Interviewer: The target is the N-terminal SAM-like domain of a phage integrase from Thomasclavelia cocleata.

Target sequence: MVFKNILNEVYYEYMEYEGKQVRGYNTIVYYENTMKNYIENSIGRMKIRFIKYKQLQDYFNELEKNKSHTTAVNAKKVIFATL

Starting nanobody, numbered sequentially: QVQLQESGGGLVQPGGSLRLSCAASGSVFSNAVMGWYRQAPGKQREPVAISYFPDDYEYAEPVKGRFTISRDNAQNKVYLQMNSLKPEDTAVYYCWLLNYLRPTDSWGQGTQVTVSS

This is the structural model for those sequences.
């Protein structure tokens, strides 16, 4: 019930059935690192239906402020590839 | 950075009611997900009721129709109204908060609910 259809689940399904087949090795490595380091234990635990523009913008702004612009861009790429 | 304080647990007869309260203090993000988990003796901690800000709620199947979660965002409080209590609801109830901007969720110390004749 709780944590079904969360972003993490959708990402791993995407990678299993599509992403690893269409992405290069270096892209897969940085996707997995970005998931593990930044997304998996944060926004990745939210249900997809509750992730709206506001939640995404708040998350990317937080990464920009507390990590780096590059980290925020990488997280954006991973999340939008999943959605 | 977020502290959660539960209250309202106790001993109650089958069919009775209790209202749990949880106050969040510290760096509470306004869009935090809050809710209640419980852990019965010898079992894993399980979700009971989750409030997805601002007005979406989910309940575990065994408590649907009997438990109601509510939220006071101005005071950073979440409540669990438990009606028609059964012996199988006996557990330690934990307040839970997820700040999806940070890789850490928060737990209260727990409050015991015992349903027994």
């Amino acid at each position: 019930m709780v944590f079904k259809n969360i972003l993490n689940e959708v990402y791993y399904e995407y990678m299993e059935y599509e992403g690893k087949q269409v992405r290069g090795y270096n892209t897969i490595v940085y996707y997995e690192n970005t998931m593990k380091n930044y997304i998996e234990n944060s926004i990745g635990r939210m249900k997809i239906r509750f992730i709206k523009y506001k939640q995404l913008q708040d998350y990317f702004n937080e990464l920009e402020k507390n990590k780096s612009h590059t980290t925020a861009v990488n997280a954006k790429k991973v999340i939008f590839a999943t959605l | 950075q977020v502290q959660l304080q539960e209250s309202g647990g106790g001993l109650v007869q089958p069919g009775g009611s209790l209202r749990l309260s949880c106050a969040a203090s510290g760096s509470v993000f306004s869009n935090a997900v809050m809710g209640w988990y419980r852990q019965a003796p010898g079992k894993q901690r399980e979700p009971v009721a989750i409030s997805y800000f601002p007005d979406d709620y989910e309940y575990a199947e065994p408590v649907k129709g009997r438990f109601t979660i509510s939220r006071d965002n101005a005071q950073n409080k979440v409540y669990l109204q438990m009606n028609s209590l059964k012996p199988e609801d006996t557990a330690v109830y934990y307040c839970w908060l997820l700040n999806y901007l940070r890789p850490t969720d928060s737990w209260g110390q727990g409050t015991q609910v015992t349903v027994s004749s």

Designer: All structures and effects here are computed predictions, and none is confirmed by experiment.

Interviewer: The first round changes the nanobody's Asp56 to Glu in CDR2 and Leu98 to Phe in CDR3. The start has no reliable pose to show their contacts. What happens?

Designer: The pair is predicted to improve binding and becomes the reference, the design that further mutations build on. Glu56 forms a salt bridge with target Arg49 and rests against Phe50, while Phe98 lies on target Ser42, Arg45 and Met46. Longer reach or broader packing could be responsible.

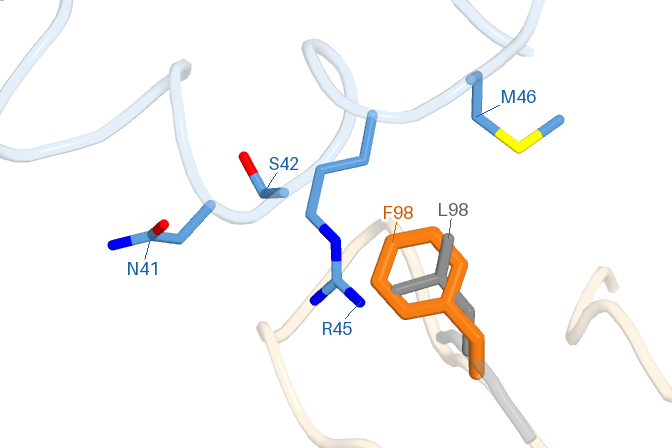
Leu98 to Phe, with the old side chain gray, the new one orange, and target Ser42, Arg45 and Met46 blue. The close-ups each come from a single predicted structure, whose polar contacts are dashed; the text follows the consensus of the predictions, so the two can differ.

Interviewer: Next come Tyr59 to Phe and Tyr100 to Trp. Our Tyr59 grazes target Met1. Tyr100 contacts target Ile43, Met46 and Gln55, with a backbone hydrogen bond to Ile43.

Designer: Together they are predicted to be advantageous, and both stay. Phe59 makes no lasting contact, Trp100 adds target Phe50 to its packing partners, and our Tyr52 gains target Met46. The larger ring may cover this patch better, though this round cannot separate the mutations.

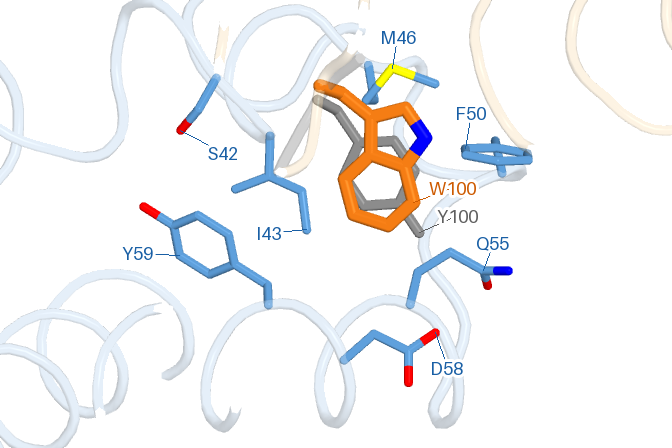
Tyr100 to Trp near target Ile43, Met46, Phe50 and Gln55.

Interviewer: What about Tyr52 to Gln? The tyrosine lies against target Met46 and Lys47.

Designer: It is predicted to be tolerated, with no gain, so the reference keeps Tyr52. Glutamine retains both contacts, adds target Phe50 and hydrogen-bonds to the Lys47 backbone, while our Glu58 reaches target Phe3. These additions perhaps offset losing the ring.

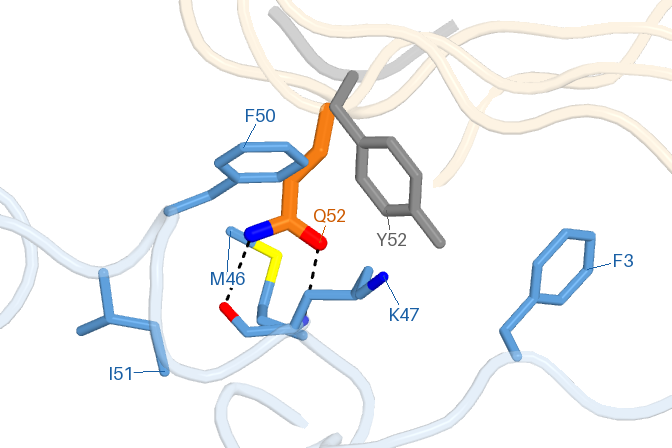
Tyr52 to Gln beside target Met46, Lys47 and Phe50.

Interviewer: And Tyr52 to Leu, at that same site, with Asp105 to Ser? Asp105, in CDR3, forms a salt bridge with target Arg45.

Designer: That is predicted to be severely damaging and is dropped. No reliable pose remains. Leucine lacks a polar tip and serine lacks a charge, and either loss could matter.

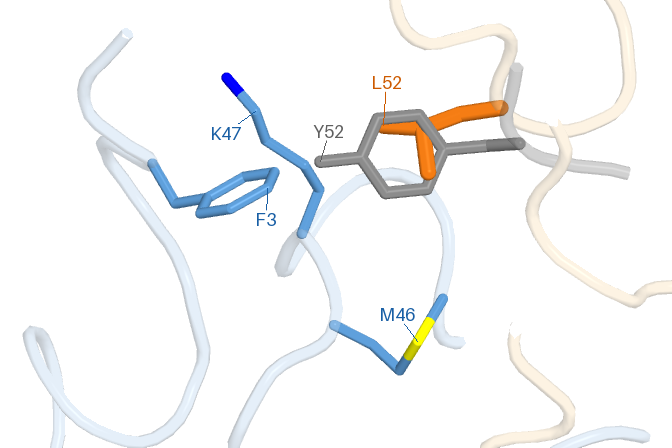
Tyr52 to Leu with target Phe3, Met46 and Lys47.

Interviewer: How does Phe98 to Tyr fare, where the ring sits on target Ser42, Arg45 and Met46?

Designer: It is predicted to impair binding greatly, so Phe98 stays. Tyrosine hydrogen-bonds to the target backbone at Asn41 and Ser42 and still meets Arg45, but both it and our Tyr52 lose Met46. Accommodating the hydroxyl may shift the packing.

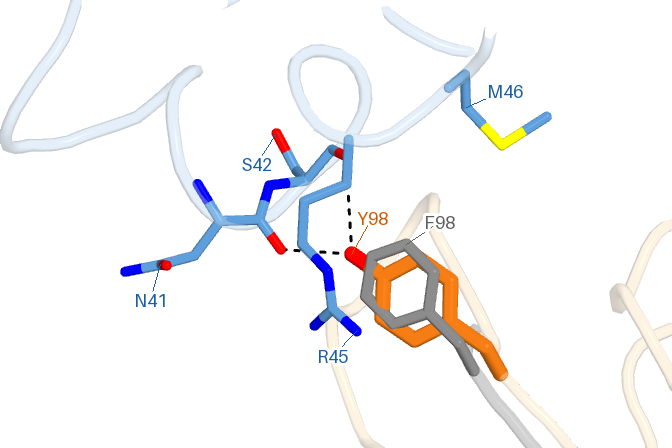
Phe98 to Tyr among target Asn41, Ser42, Arg45 and Met46.

Interviewer: Now Pro54 to Asn, at a CDR2 position with no consistent target contact.

Designer: This is predicted to improve binding and joins the reference. Asn54 only brushes target Phe50, but neighbouring Phe53 now packs against target Met46 and Gln55. Removing proline's constraint probably lets the loop settle.

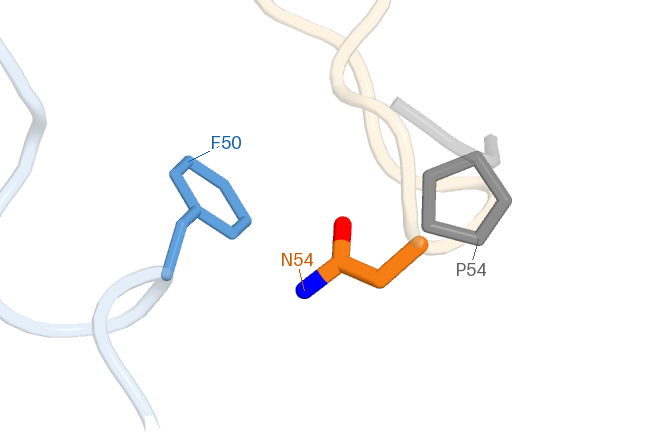
Pro54 to Asn near target Phe50.

Interviewer: Suppose we combine Asn54 to Ser with Trp100 to Tyr. Asn54 has that light contact, and Trp100 sits on target Ile43, Met46 and Gln55, bonded backbone to backbone with Ile43.

Designer: The combination is predicted to be damaging and is set aside. Ser54 loses Phe50. Tyr100 keeps the packing, adds target Tyr59 and hydrogen-bonds to the Gln55 backbone, but lacks the Ile43 bond. Either mutation could be the cause.

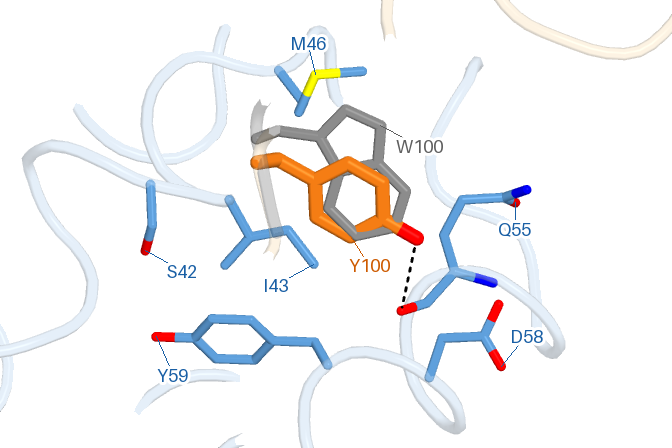
Trp100 to Tyr with target Ile43, Met46, Gln55 and Tyr59.

Interviewer: What does Phe98 to Asp do? The ring currently touches target Ser42 and Arg45.

Designer: It is predicted to impair binding severely, leaving the reference unchanged. The model finds no dependable pose. Despite the nearby arginine, this site seems to need nonpolar surface more than negative charge.

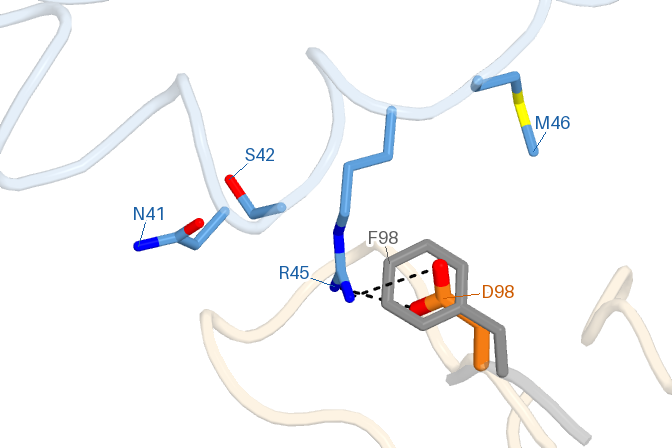
Phe98 to Asp near target Ser42, Arg45 and Met46.

Interviewer: Then Pro103 to Gly in CDR3, where proline rests on target Asn41 and Ser42?

Designer: Glycine is predicted to be advantageous and is carried forward. It hardly touches either residue, so the benefit may come from backbone freedom or less crowding.

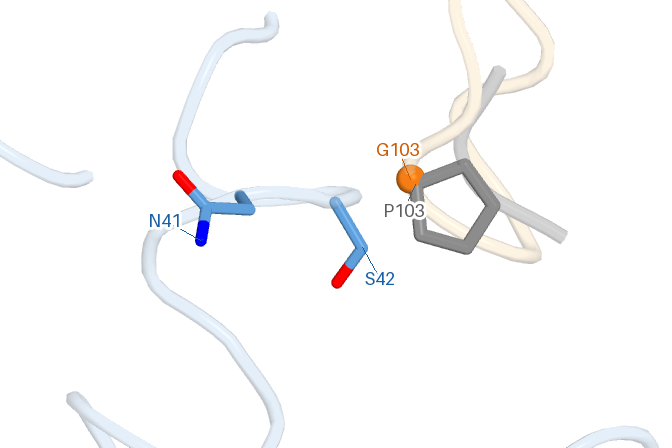
Pro103 to Gly beside target Asn41 and Ser42.

Interviewer: Consider Trp100 to Phe, at the site formed by target Ile43, Met46 and Gln55.

Designer: The mutation is predicted to impair binding, so tryptophan remains. Phenylalanine keeps those partners and the Ile43 backbone bond. The contacts don't explain the loss, though a smaller ring presumably buries less surface.

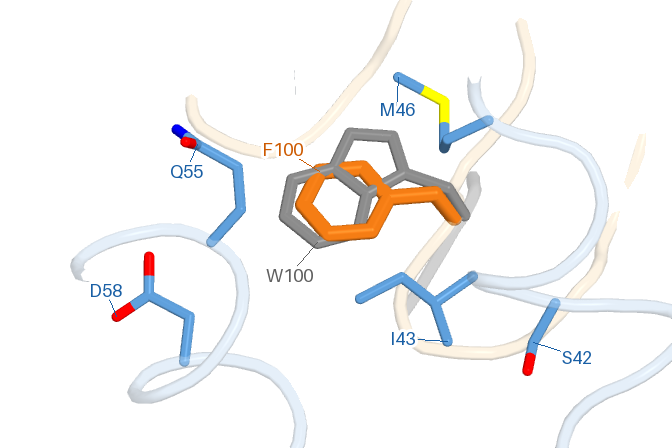
Trp100 to Phe against target Ile43, Met46 and Gln55.

Interviewer: Next door, Leu101 packs against target Asp58, Tyr59 and Glu62. What of Leu101 to Phe?

Designer: That is predicted to be highly damaging and is not kept. The ring touches the same residues, which leaves the cause unclear; its shape may fit less well.

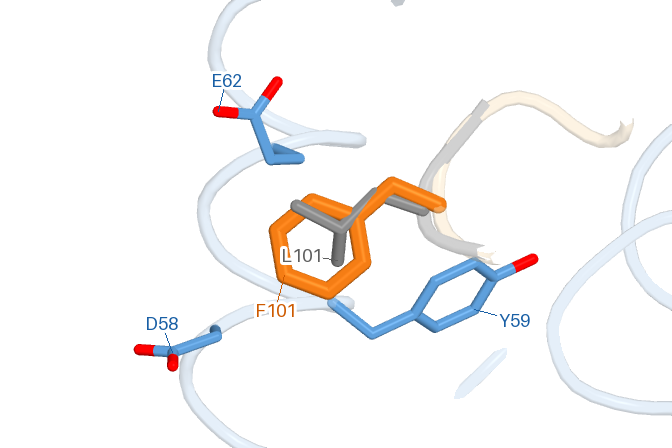
Leu101 to Phe with target Asp58, Tyr59 and Glu62.

Interviewer: And Leu101 to Pro, against those same residues?

Designer: Proline is predicted to impair binding greatly, and Leu101 stays. No convincing pose emerges. Proline probably shortens the reach and distorts the backbone beside Trp100.

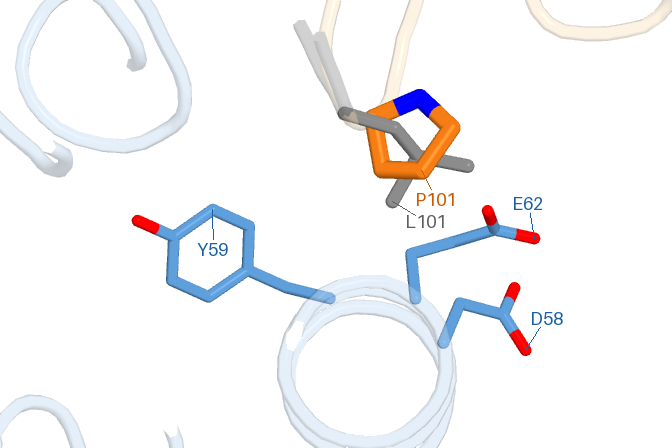
Leu101 to Pro near target Asp58, Tyr59 and Glu62.

Interviewer: Another round pairs Leu101 to Met at that site with Val33 to Ala. Val33, in CDR1, contacts target Met46.

Designer: The pair is predicted to be damaging, and neither is adopted. Met101 keeps leucine's partners, while Ala33 only skims Met46. Thinner packing there or a poorer fit at 101 could account for it.

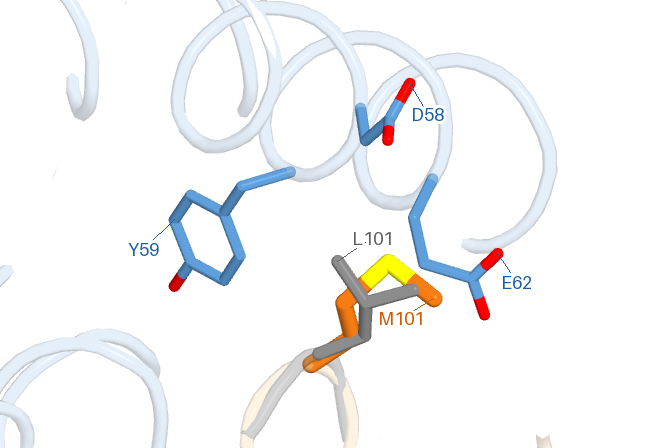
Leu101 to Met beside target Asp58, Tyr59 and Glu62.

Interviewer: What follows from Gly103 to Tyr, where glycine just grazes target Asn41 and Ser42?

Designer: It is predicted to be strongly damaging, so glycine stays. Tyrosine packs against both, but our Leu101 loses target Glu62. Bulk here may push CDR3 out of place.

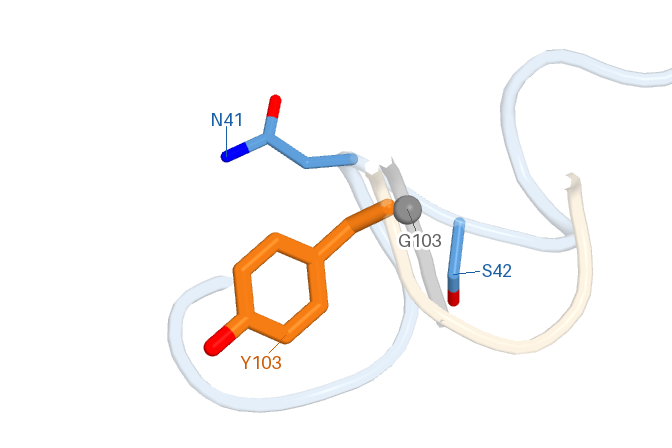
Gly103 to Tyr next to target Asn41 and Ser42.

Interviewer: Now Trp100 to Phe comes with Thr104 to Arg. Trp100 holds target Ile43, Met46 and Gln55, while Thr104 has no stable contact.

Designer: Together they are predicted to impair binding and are discarded. Phe100 keeps the same contacts, Arg104 finds no partner, and our Asn31 gains a hydrogen bond to target Asp58. Phe100 alone is already unfavorable and probably explains the result.

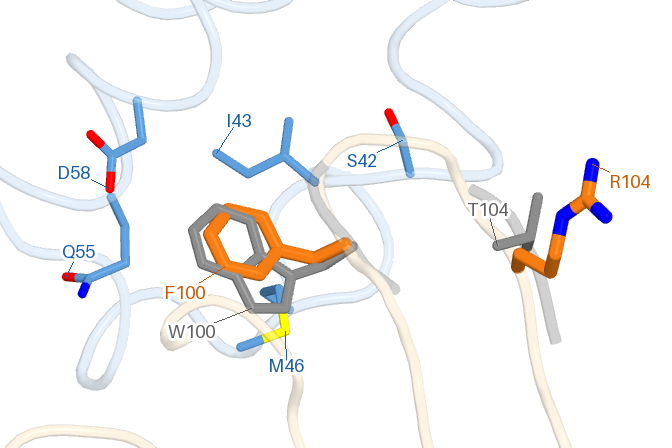
Trp100 to Phe and Thr104 to Arg, with target Ile43, Met46, Gln55 and Asp58.

Interviewer: How about Tyr52 to Phe plus Leu101 to Pro? Tyr52 now touches target Lys47 and Phe50, and Leu101 touches target Asp58, Tyr59 and Glu62.

Designer: They are predicted to be severely damaging, and the reference stands. The pose becomes unreliable, as with Pro101 alone, so we learn little about Phe52.

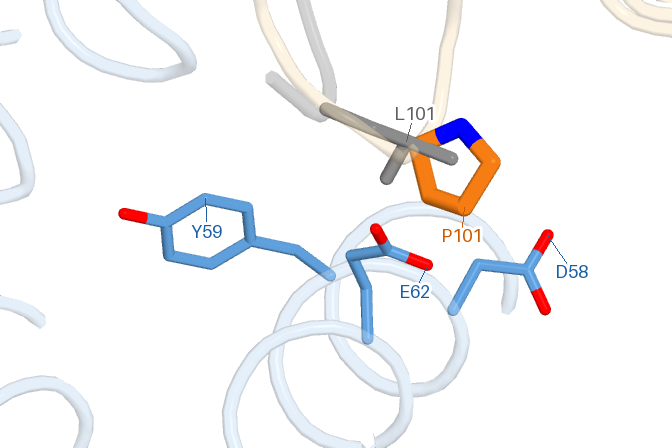
Leu101 to Pro with target Asp58, Tyr59 and Glu62.

Interviewer: Take Asp105 to Pro, at the salt bridge with target Arg45.

Designer: It is predicted to impair binding sharply, so Asp105 remains. Proline makes no lasting contact. The missing charge would also fit the earlier serine result, though proline may strain the loop too.

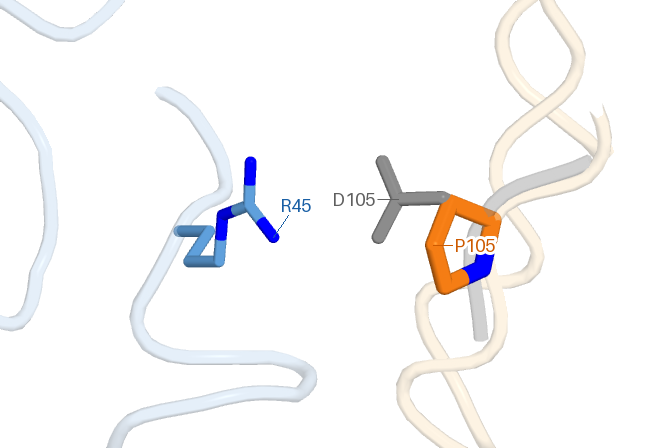
Asp105 to Pro near target Arg45.

Interviewer: Our Arg102 forms a salt bridge with target Glu62. What does Arg102 to Lys give?

Designer: Lysine is predicted to be tolerated, about level with the reference, which keeps arginine. It preserves the bridge and packs against Glu62, suggesting that either positive side chain serves.

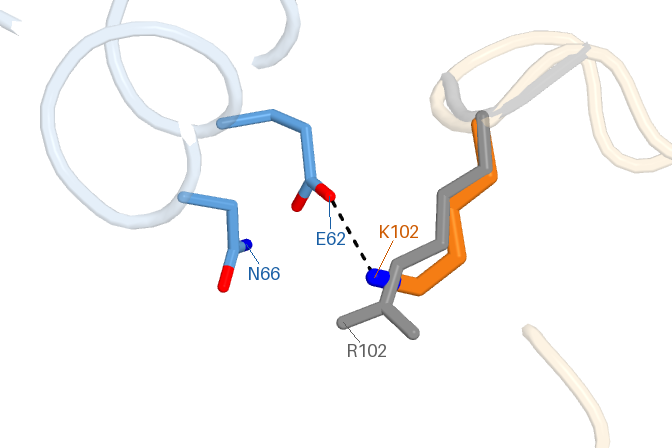
Arg102 to Lys with target Glu62 and Asn66.

Interviewer: And Glu58 to Trp with Gly103 to Ser? Our Glu58 forms a salt bridge with target Lys47, and Gly103 brushes target Asn41 and Ser42.

Designer: This pair is predicted to be very damaging and is left out. Trp58 scarcely reaches Lys47. Ser103 packs against Asn41 and Ser42 and hydrogen-bonds to the Asn41 backbone. The lost bridge, the lost glycine or both may be responsible.

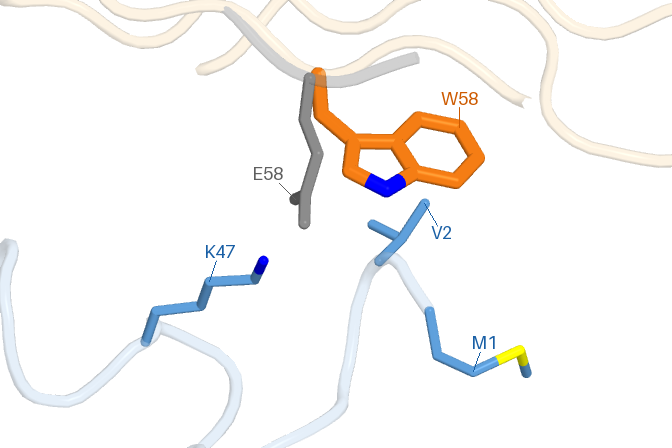
Glu58 to Trp near target Met1, Val2 and Lys47.

Interviewer: Which design is best overall?

Designer: The one carrying Pro54 to Asn, Asp56 to Glu, Tyr59 to Phe, Leu98 to Phe, Tyr100 to Trp and Pro103 to Gly. It has a confident modelled interface and is predicted to bind far better than the start.

Final sequence: QVQLQESGGGLVQPGGSLRLSCAASGSVFSNAVMGWYRQAPGKQREPVAISYFNDEYEFAEPVKGRFTISRDNAQNKVYLQMNSLKPEDTAVYYCWLFNWLRGTDSWGQGTQVTVSS

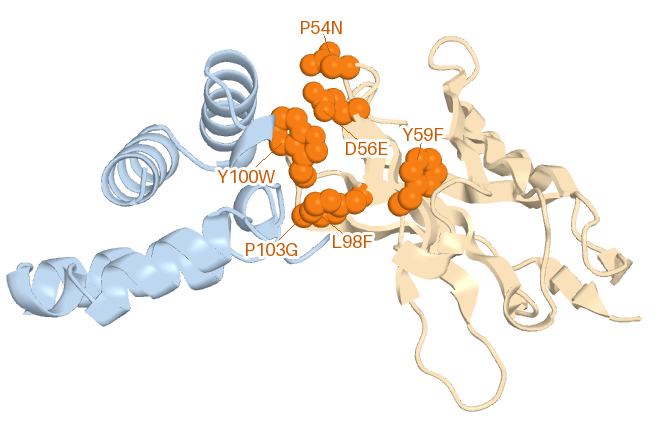
The final complex, with the target pale blue, the nanobody pale orange and side chains differing from the start as orange spheres.

Interviewer: What does this target want from a binder?

Designer: The predictions favor nonpolar packing flanked by matched charges. Nanobody Trp100 covers target Ile43, Met46 and Gln55, Phe98 lies on Ser42 and Arg45, and Leu101 fits against Asp58, Tyr59 and Glu62. Our Val33, Tyr52 and Phe53 extend the packing across target Met46, Lys47 and Phe50, and framework Pro47 and CDR2 Ile50 meet target Val2.

The favored design has acidic residues at 56, 58 and 105, facing target Arg49, Lys47 and Arg45, and a positive one at 102 facing Glu62. Position 52 also accepts glutamine, and 103 does best as glycine. The predictions argue against proline at 54, 101, 103 or 105, a polar group at 98, a smaller ring at 100, and phenylalanine at 101 or tyrosine at 103, even when a substitution adds contacts.